# Interface mutations in a nanobody designed against an Enterobacterales ADP-ribosyltransferase

Target ADP-ribosyltransferase sequence: MTGLSACLGRSTYDELAEQMESRKGCHDDVWEVDDKVSIFYYTGDNYLQINESLREYSTNALVTKDTKIKSVADFISSALSKTKDHSYDLVFRWENDVHLDIRSVEVGNIIRYASFVSTSVDPKFTFYNSKPRKLTIKEPLGAYIADYSKCNIESELLIDKGAFFIIEHIDVKSNSIALRQLDSSELLQIKTNLINGEVA

Starting nanobody (VHH) sequence: QVQLVESGGGLVQAGGSLRLSCAASGITVSSAHMAWYRQDPGKQRALVARIFISGSTEYDDSVKGRFTISRDNAKNTVHLQMNSLKPEDTAVYYCNAVISRLDSGYWGQGTQVTVSS

Predicted complex (target, then binder):
């Protein structure tokens, strides 16, 4: 019994594992069944609870009430750590002011998403008849997961929880923000500068 | 433009009932994950109840058996029936709509619920 099987329960795990054994996708050379199951589980209805727990933990410093959700998040992160898709220069996300208030930030600010960051490689994708704020993210460090997703029409590239981004452009008229994802070397330099009293 | 407008809040005695309504425009409530959150002063918004696109529901443990979330597709509204209210249910209640992992969703402006002993 894998740790993921214990988190999801045997019946749920066995059903998803059977589906994922027959599923073909661009990460089949690296991802084992548990990697695929964790991604598929996220892409159903469970992303709401998972991301909400990650945001809550980040602000409260306490572990989440549901240790199963925290463990599943770690399995998802493990899958994402095994591969990144570098063929996408830009990815897109749409959101309102709740998580990123355009009036409280400026170009050069560094922001952190405690949650996983779901994006689309399709610049025209949206379910809305009106458009919320568009986020354009350059140099994403994520994995294309549509092949393993419950809803593949989103053409999703998934960025791991806890990612940092720098704001490169704000366009109030078009209600858009351009971000660039920071890699680990850039983050190390920023942390070093902050310890030394320098501003990044 | 997507807009969510809450109504039905107010002052009520403990043990009483309230029915919150969330009128949606710019989205279809049957095509979104709809939820009610509460916010206490100095805290983050916390989930109270959710109804998924599929129609399945989830509730915070503290409200199970007392609160019911439902959709009225003809009026494009979501309701929270709040029964057996307790003073600890006092909070600002917000309607939330999410249709995709690709966005953070939409929020109403909130409605105050106050339960007096």
């Amino acid at each position: 019994m894998t740790g993921l099987s214990a988190c999801l329960g045997r019946s749920t795990y066995d059903e998803l594992a059977e589906q994922m054994e027959s599923r073909k996708g661009c990460h089949d050379d690296v991802w084992e069944v548990d990697d695929k199951v964790s991604i598929f589980y996220y892409t159903g209805d469970n992303y709401l609870q998972i991301n909400e727990s990650l945001r809550e933990y980040s602000t409260n410093a306490l572990v989440t009430k549901d240790t199963k959700i925290k463990s599943v998040a770690d399995f998802i992160s493990s899958a994402l750590s095994k591969t990144k898709d570098h063929s996408y220069d830009l990815v897109f996300r749409w959101e309102n002011d709740v998580h990123l208030d355009i009036r409280s930030v400026e170009v050069g600010n560094i922001i952190r998403y405690a949650s996983f960051v779901s994006t689309s490689v399709d610049p025209k994708f949206t379910f809305y008849n009106s458009k919320p704020r568009k986020l354009t993210i350059k140099e994403p460090l994520g994995a294309y997961i549509a092949d393993y997703s419950k809803c593949n029409i989103e053409s999703e590239l998934l960025i791991d929880k806890g990612a940092f981004f720098i704001i490169e452009h704000i366009d109030v008229k078009s209600n858009s923000i351009a971000l660039r994802q920071l890699d680990s070397s850039e983050l190390l330099q920023i942390k070093t500068n902050l310890i030394n009293g320098e501003v990044a | 433009q997507v807009q969510l407008v809450e109504s039905g809040g107010g002052l009520v005695q403990a043990g009483g009932s309230l029915r919150l309504s969330c009128a949606a425009s710019g989205i279809t409530v049957s095509s979104a994950h709809m939820a009610w959150y509460r916010q206490d002063p100095g805290k983050q918004r916390a989930l109270v109840a959710r109804i998924f696109i599929s129609g399945s529901t989830e509730y915070d443990d503290s409200v199970k058996g007392r609160f019911t979330i439902s959709r009225d597709n003809a009026k494009n509204t979501v309701h929270l029936q709040m029964n057996s209210l307790k003073p600890e249910d006092t909070a600002v209640y917000y309607c939330n709509a999410v249709i995709s992992r690709l966005d953070s969703g939409y929020w109403g402006q909130g409605t105050q619920v106050t339960v007096s002993s």

The site on the target comprised a helical face (Asp45, Tyr47, Leu48, Gln49, Glu52), strands carrying Trp94, Ser118 to Ser120 and Glu156, and loops carrying Asn96, Phe125, Tyr128 and Glu154. The nanobody's CDR1, CDR2 and framework met the helical face, while CDR3 extended along the strands and loops. Numbering is sequential along each chain and follows no antibody scheme.

All structures and binding effects described here were predicted by computation, and none was measured. Each round mutated the best design so far, termed the parent sequence.

## The CDR3 loop and the helical face

Round 1 combined His33Tyr in CDR1 with Leu102Gln and Ser104Pro in CDR3, and the variant was predicted to bind far more weakly. His33 had rested on target Asp45 and Leu48, Leu102 on Trp94 and Phe125, and Ser104 had hydrogen-bonded to the Asn96 backbone. No reliable pose emerged, and the loss could not be assigned to any one mutation.

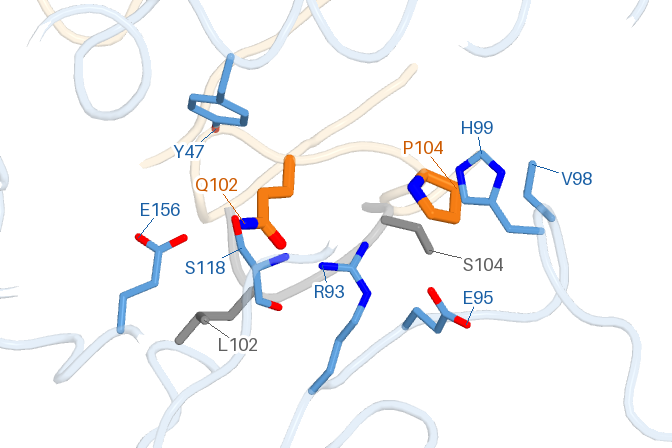
Leu102Gln and Ser104Pro overlaid on the parent pose near target Arg93, Glu95 and Ser118, with old side chains gray, new ones orange and target residues blue. Here and below, any dashes link polar atoms that lie close in one sampled model; the text counts only contacts that most of the models share.

In round 2, Phe52Tyr in CDR2 left predicted affinity essentially unchanged. Either ring lay against target Asp45 and Leu48, and the added hydroxyl found no hydrogen-bond partner on the target.

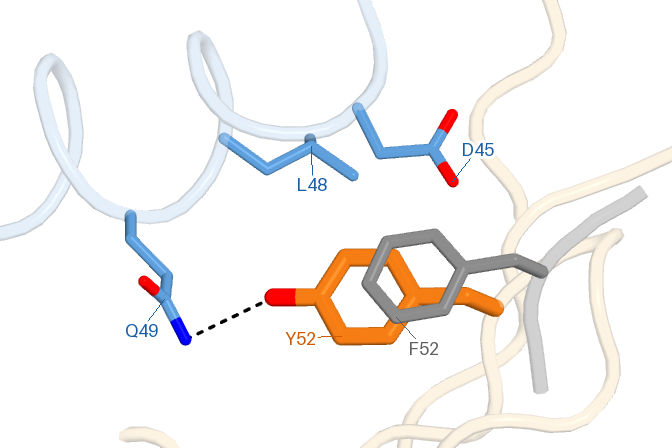
Phe52Tyr beside target Asp45, Leu48 and Gln49.

Round 3 introduced Arg101Ser in CDR3, which was expected to reduce affinity. The arginine had formed salt bridges with target Glu154 and Glu156 and lain against Tyr42, Thr43 and Tyr47. The variant's placement was uncertain, but a short, neutral serine probably could not replace these interactions.

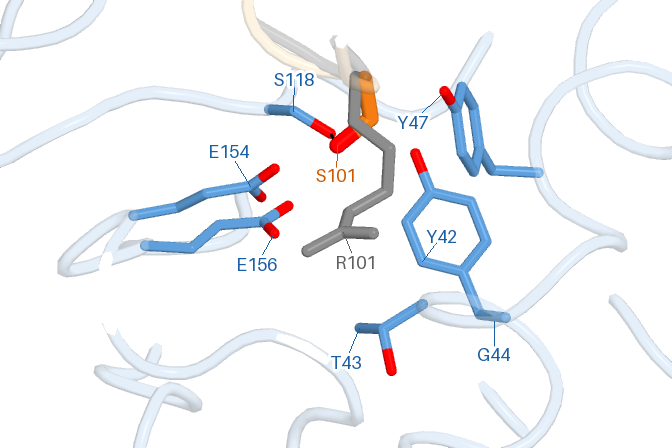
Arg101Ser among target Tyr42, Thr43, Tyr47, Glu154 and Glu156.

With Ser104Tyr in round 4, the modelled interaction became much weaker. The serine had sat against target Glu95 and His99 while bonding to the Asn96 backbone. A bulky ring may not have fitted so near the target's main chain, although there was no dependable pose to confirm this.

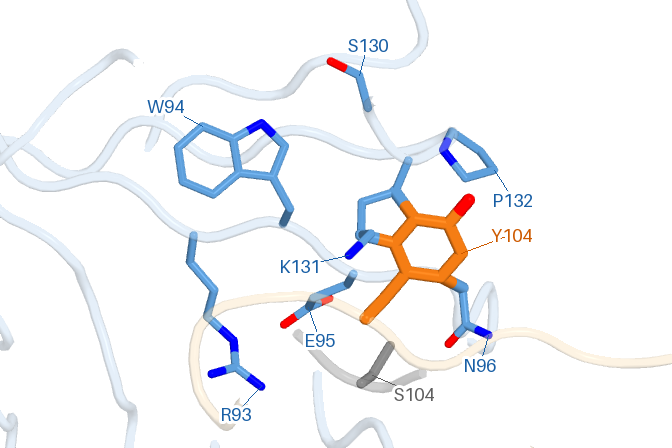
Ser104Tyr near target Trp94, Glu95 and Asn96.

Leu102Glu, in round 5, was expected to reduce affinity sharply. Leucine had occupied a pocket formed by target Trp94, Ser118, Thr119, Ser120, Phe125 and Glu154. The variant could not be placed reliably, plausibly because burying a carboxylate beside Glu154 was costly.

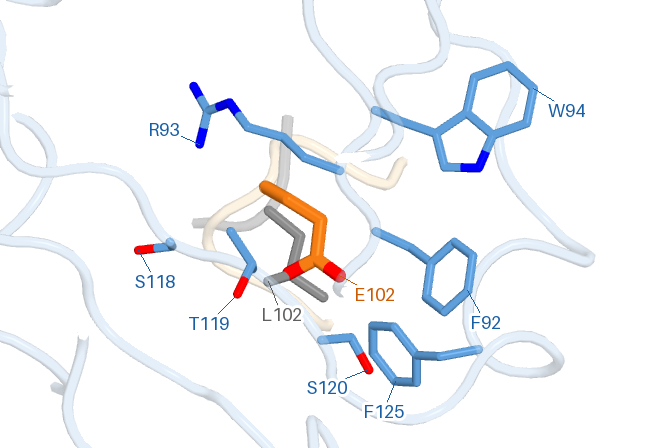
Leu102Glu with target Trp94, Ser118, Thr119, Ser120 and Phe125.

## CDR1 and CDR2

Round 6 tested Glu58Asp in CDR2, and the variant was predicted to bind more weakly. Glu58 had hydrogen-bonded to target Gln49. Aspartate kept the charge but, being a methylene shorter, may have lacked the reach; the resulting pose was uncertain. The starting design remained the parent sequence.

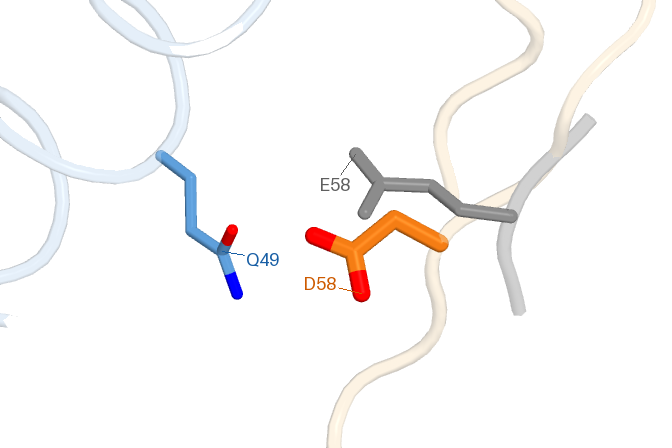
Glu58Asp opposite target Gln49.

In round 7, His33Asn in CDR1 was expected to enhance affinity and was carried forward. Histidine had contacted target Asp45 and Leu48. Asparagine kept the Leu48 contact and added a hydrogen bond to Tyr47, suggesting that a compact amide suited this partly polar surface.

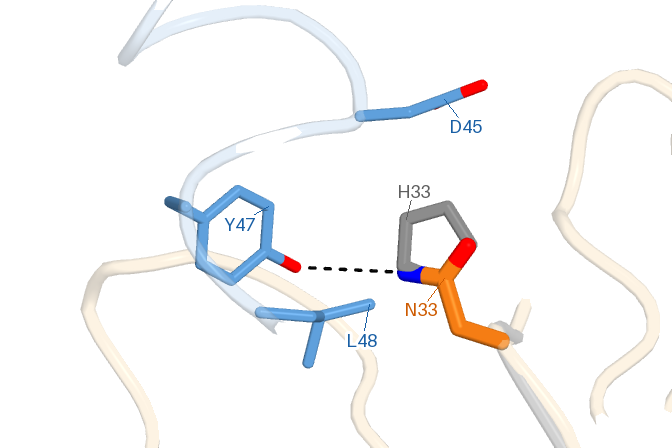
His33Asn beside target Asp45, Tyr47 and Leu48.

Round 8 repeated Phe52Tyr on the new parent sequence, with no appreciable change in the modelled interaction. The ring again rested on target Asp45 and Leu48, and phenylalanine was retained.

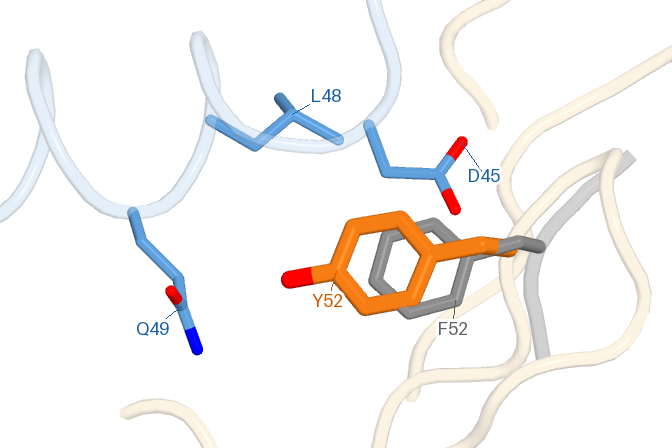
Phe52Tyr with target Asp45, Leu48 and Gln49.

Ser31Gly in CDR1, tested in round 9, was predicted to be neutral and was not kept. Neither residue made persistent contact with the target, so there was probably little to gain or lose.

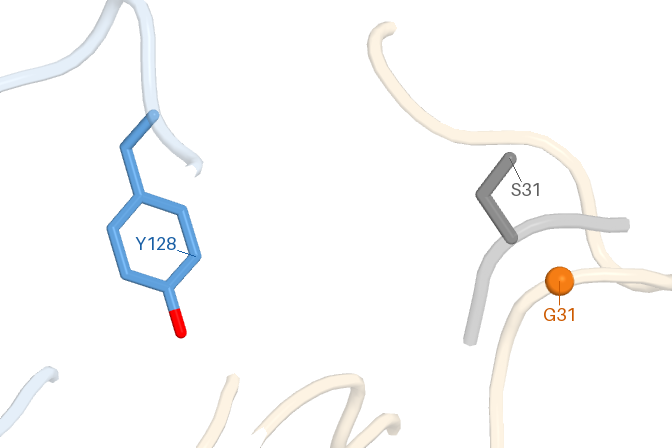
Ser31Gly shown with target Tyr128.

## CDR3 against the strands and loops

Round 10 introduced Leu102Val; the variant was predicted to bind more tightly and became the parent sequence. Valine preserved the main-chain hydrogen bond to target Trp94 and most pocket contacts, now touching Trp94 where the parent's leucine touched Phe127. Nanobody Arg101 gained a hydrogen bond to the target Cys151 backbone, although Arg50 lost its salt bridge to target Glu52. The smaller, still nonpolar side chain may have let the loop seat better.

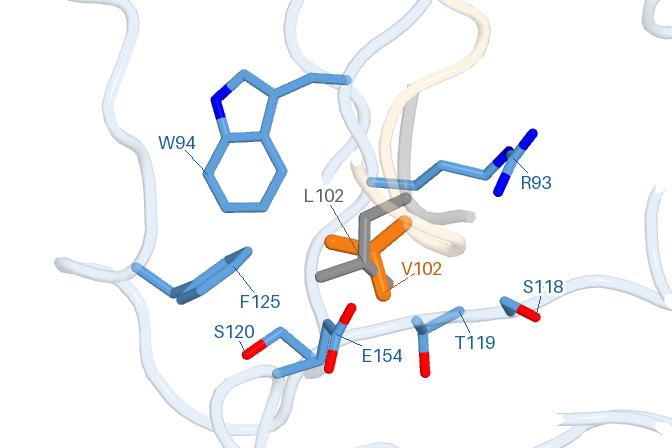
Leu102Val among target Trp94, Ser118, Phe125 and Glu154.

Round 11 combined Ser54Pro in CDR2 with Ser104Gln and Tyr106Ile in CDR3, and the modelled interaction weakened greatly. Proline gave up a hydrogen bond to target Asp45, glutamine the bond to the Asn96 backbone, and isoleucine the bond to Lys131, only grazing Ser130 instead. Nanobody Asp103 also lost its salt bridge to Lys131. Any of these losses could have contributed.

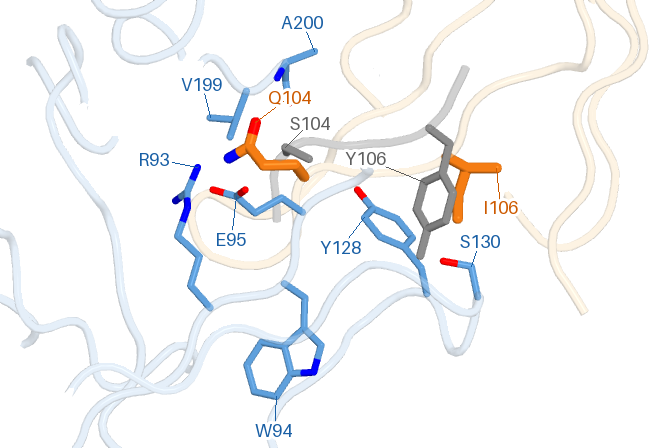
Ser104Gln and Tyr106Ile near target Trp94, Glu95, Tyr128 and Ser130.

Val102Tyr, in round 12, was expected to reduce affinity. Tyrosine formed hydrogen bonds to target Glu154 and Glu156 but lost the main-chain pairing with Trp94. The pose shifted, and nanobody Ser54 and Glu58 lost their bonds to target Asp45 and Gln49. The ring was probably too large for the pocket, at a cost that new polar contacts did not repay.

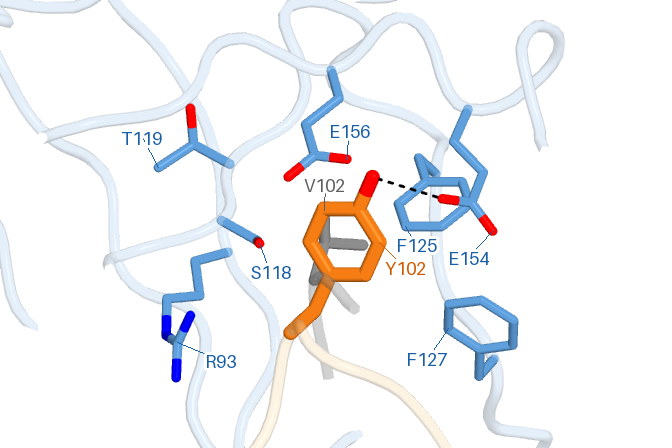
Val102Tyr with target Phe125, Phe127, Glu154 and Glu156.

Round 13 joined Phe52Tyr with Ile99Leu and Asp103Glu in CDR3. The variant was predicted to bind more tightly, and all three mutations were carried forward. Glu103 exchanged the salt bridge to target Lys131 for hydrogen bonds to Asn96 and Tyr128. Leu99 kept contact with target Tyr128 but not Phe127, Tyr52 stayed on Asp45 and Leu48, and nanobody Arg50 regained its salt bridge. Glutamate's longer reach was a plausible explanation, but its effect was not isolated.

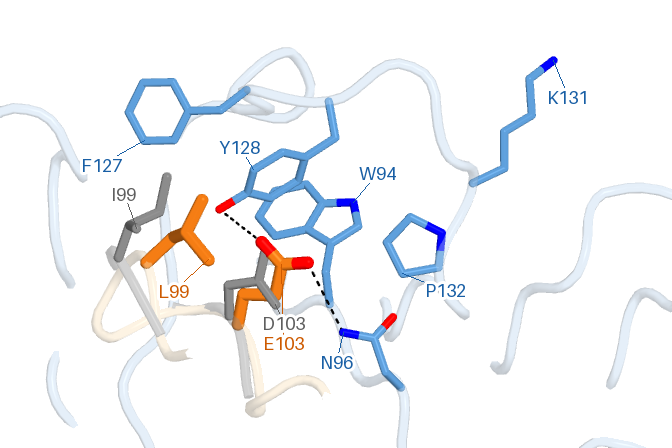
Asp103Glu and Ile99Leu near target Trp94, Asn96, Tyr128 and Lys131.

With Glu103Lys in round 14, the modelled interaction became far weaker. Lysine touched only target Phe125, giving up the Trp94 contact and the hydrogen bonds to Asn96 and Tyr128, while nanobody Leu99 also parted from Tyr128. The position appeared to prefer an acidic hydrogen-bond acceptor, perhaps partly because target Lys131 lay nearby.

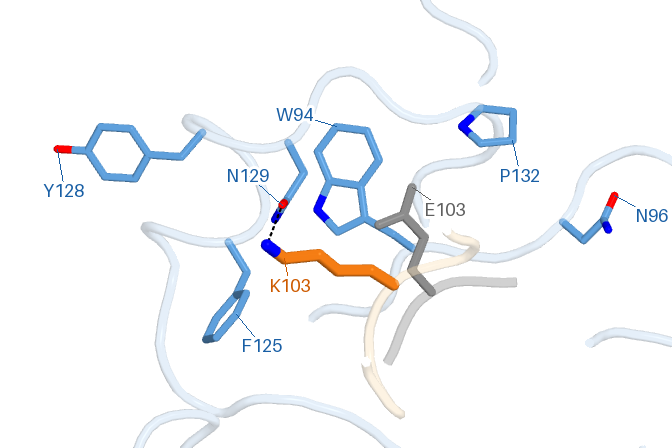
Glu103Lys among target Trp94, Asn96, Phe125 and Tyr128.

## CDR3 beside target Tyr47 and Glu154

In round 15, the Arg101Lys variant was predicted to bind more weakly. Lysine preserved the salt bridges to target Glu154 and Glu156 but lost the Tyr42 contact and the hydrogen bonds to the Thr43 and Cys151 backbones. Charge alone thus seemed insufficient, as arginine's broad guanidinium group can donate hydrogen bonds to more widely spaced partners.

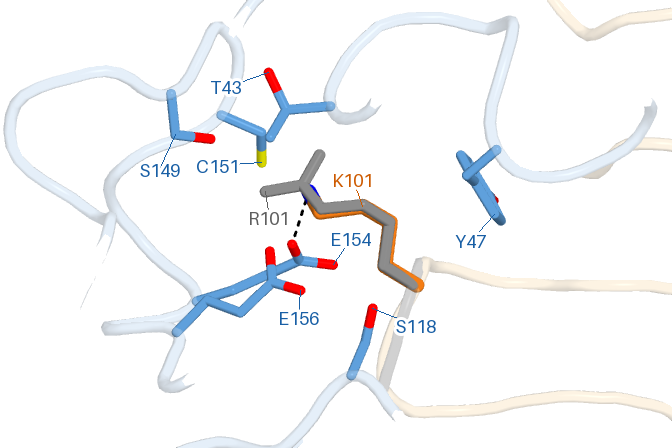
Arg101Lys with target Thr43, Cys151, Glu154 and Glu156.

Round 16 combined Arg101Leu, Ser104Glu and Tyr106Ser, which together were expected to reduce affinity greatly. They removed the cation facing target Glu154 and Glu156, put an acid where serine had met Glu95, and deleted a ring that had rested on Asn96. No trustworthy pose was obtained, and the individual effects could not be separated.

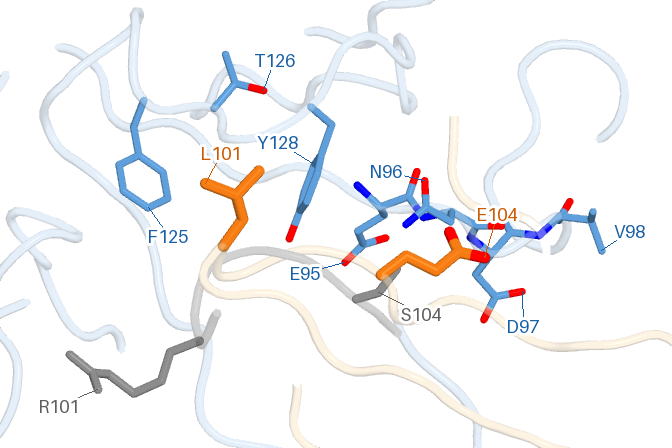
Arg101Leu and Ser104Glu overlaid on the parent pose near target Glu95, Asn96 and Phe125.

Ser100Gly, in round 17, left predicted affinity about the same and was not adopted. Serine had lain against target Phe125 and Glu154, whereas glycine made a backbone hydrogen bond to Tyr47. Nanobody Arg101 and Val102 gained interactions with Glu154, which may have offset the missing side chain.

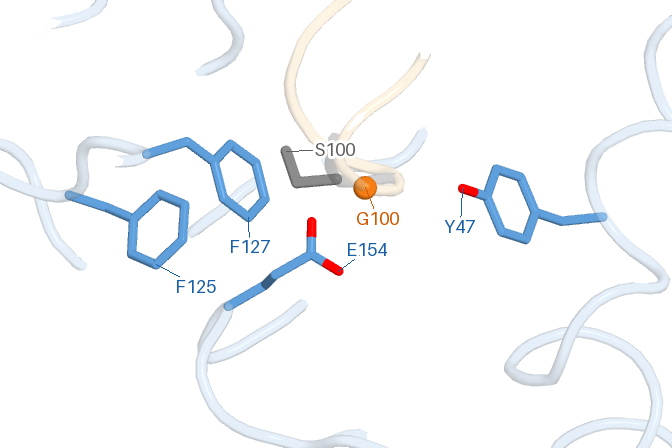
Ser100Gly beside target Tyr47, Phe125 and Glu154.

## The interface as a whole

The best design arose in round 13 and carried His33Asn, Phe52Tyr, Ile99Leu, Leu102Val and Asp103Glu. It was predicted to bind far more tightly than the starting nanobody, with a confidently modelled interface.

Final nanobody sequence: QVQLVESGGGLVQAGGSLRLSCAASGITVSSANMAWYRQDPGKQRALVARIYISGSTEYDDSVKGRFTISRDNAKNTVHLQMNSLKPEDTAVYYCNAVLSRVESGYWGQGTQVTVSS

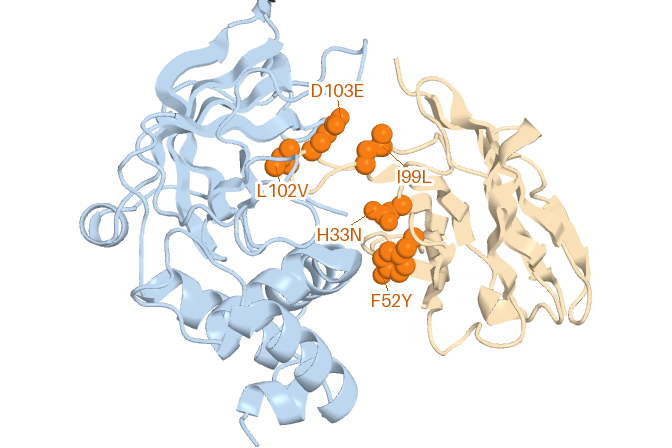
The final complex, with the target pale blue, the nanobody pale orange and side chains that differ from the start as orange spheres.

The predictions favored an interface carried by nanobody residues 101 to 104. Position 101 called for arginine, which both paired with target Glu154 and Glu156 and bonded to the surrounding backbone. Position 102 preferred a compact nonpolar side chain, valine over leucine, with its main chain paired to target Trp94. An acidic residue suited position 103, where glutamate reached target Asn96 and Tyr128, and the small serine suited position 104.

On the helical face, the models favored asparagine at nanobody position 33, although its bond to target Tyr47 was absent from the final complex, and glutamate at 58 to reach target Gln49. Phenylalanine and tyrosine served about equally at 52, and glycine was tolerated at 31 and 100. The predictions argued against shortening residue 58, replacing Arg101 even with lysine, placing an acid or a large ring at 102, reversing the charge at 103, and adding bulk at 104.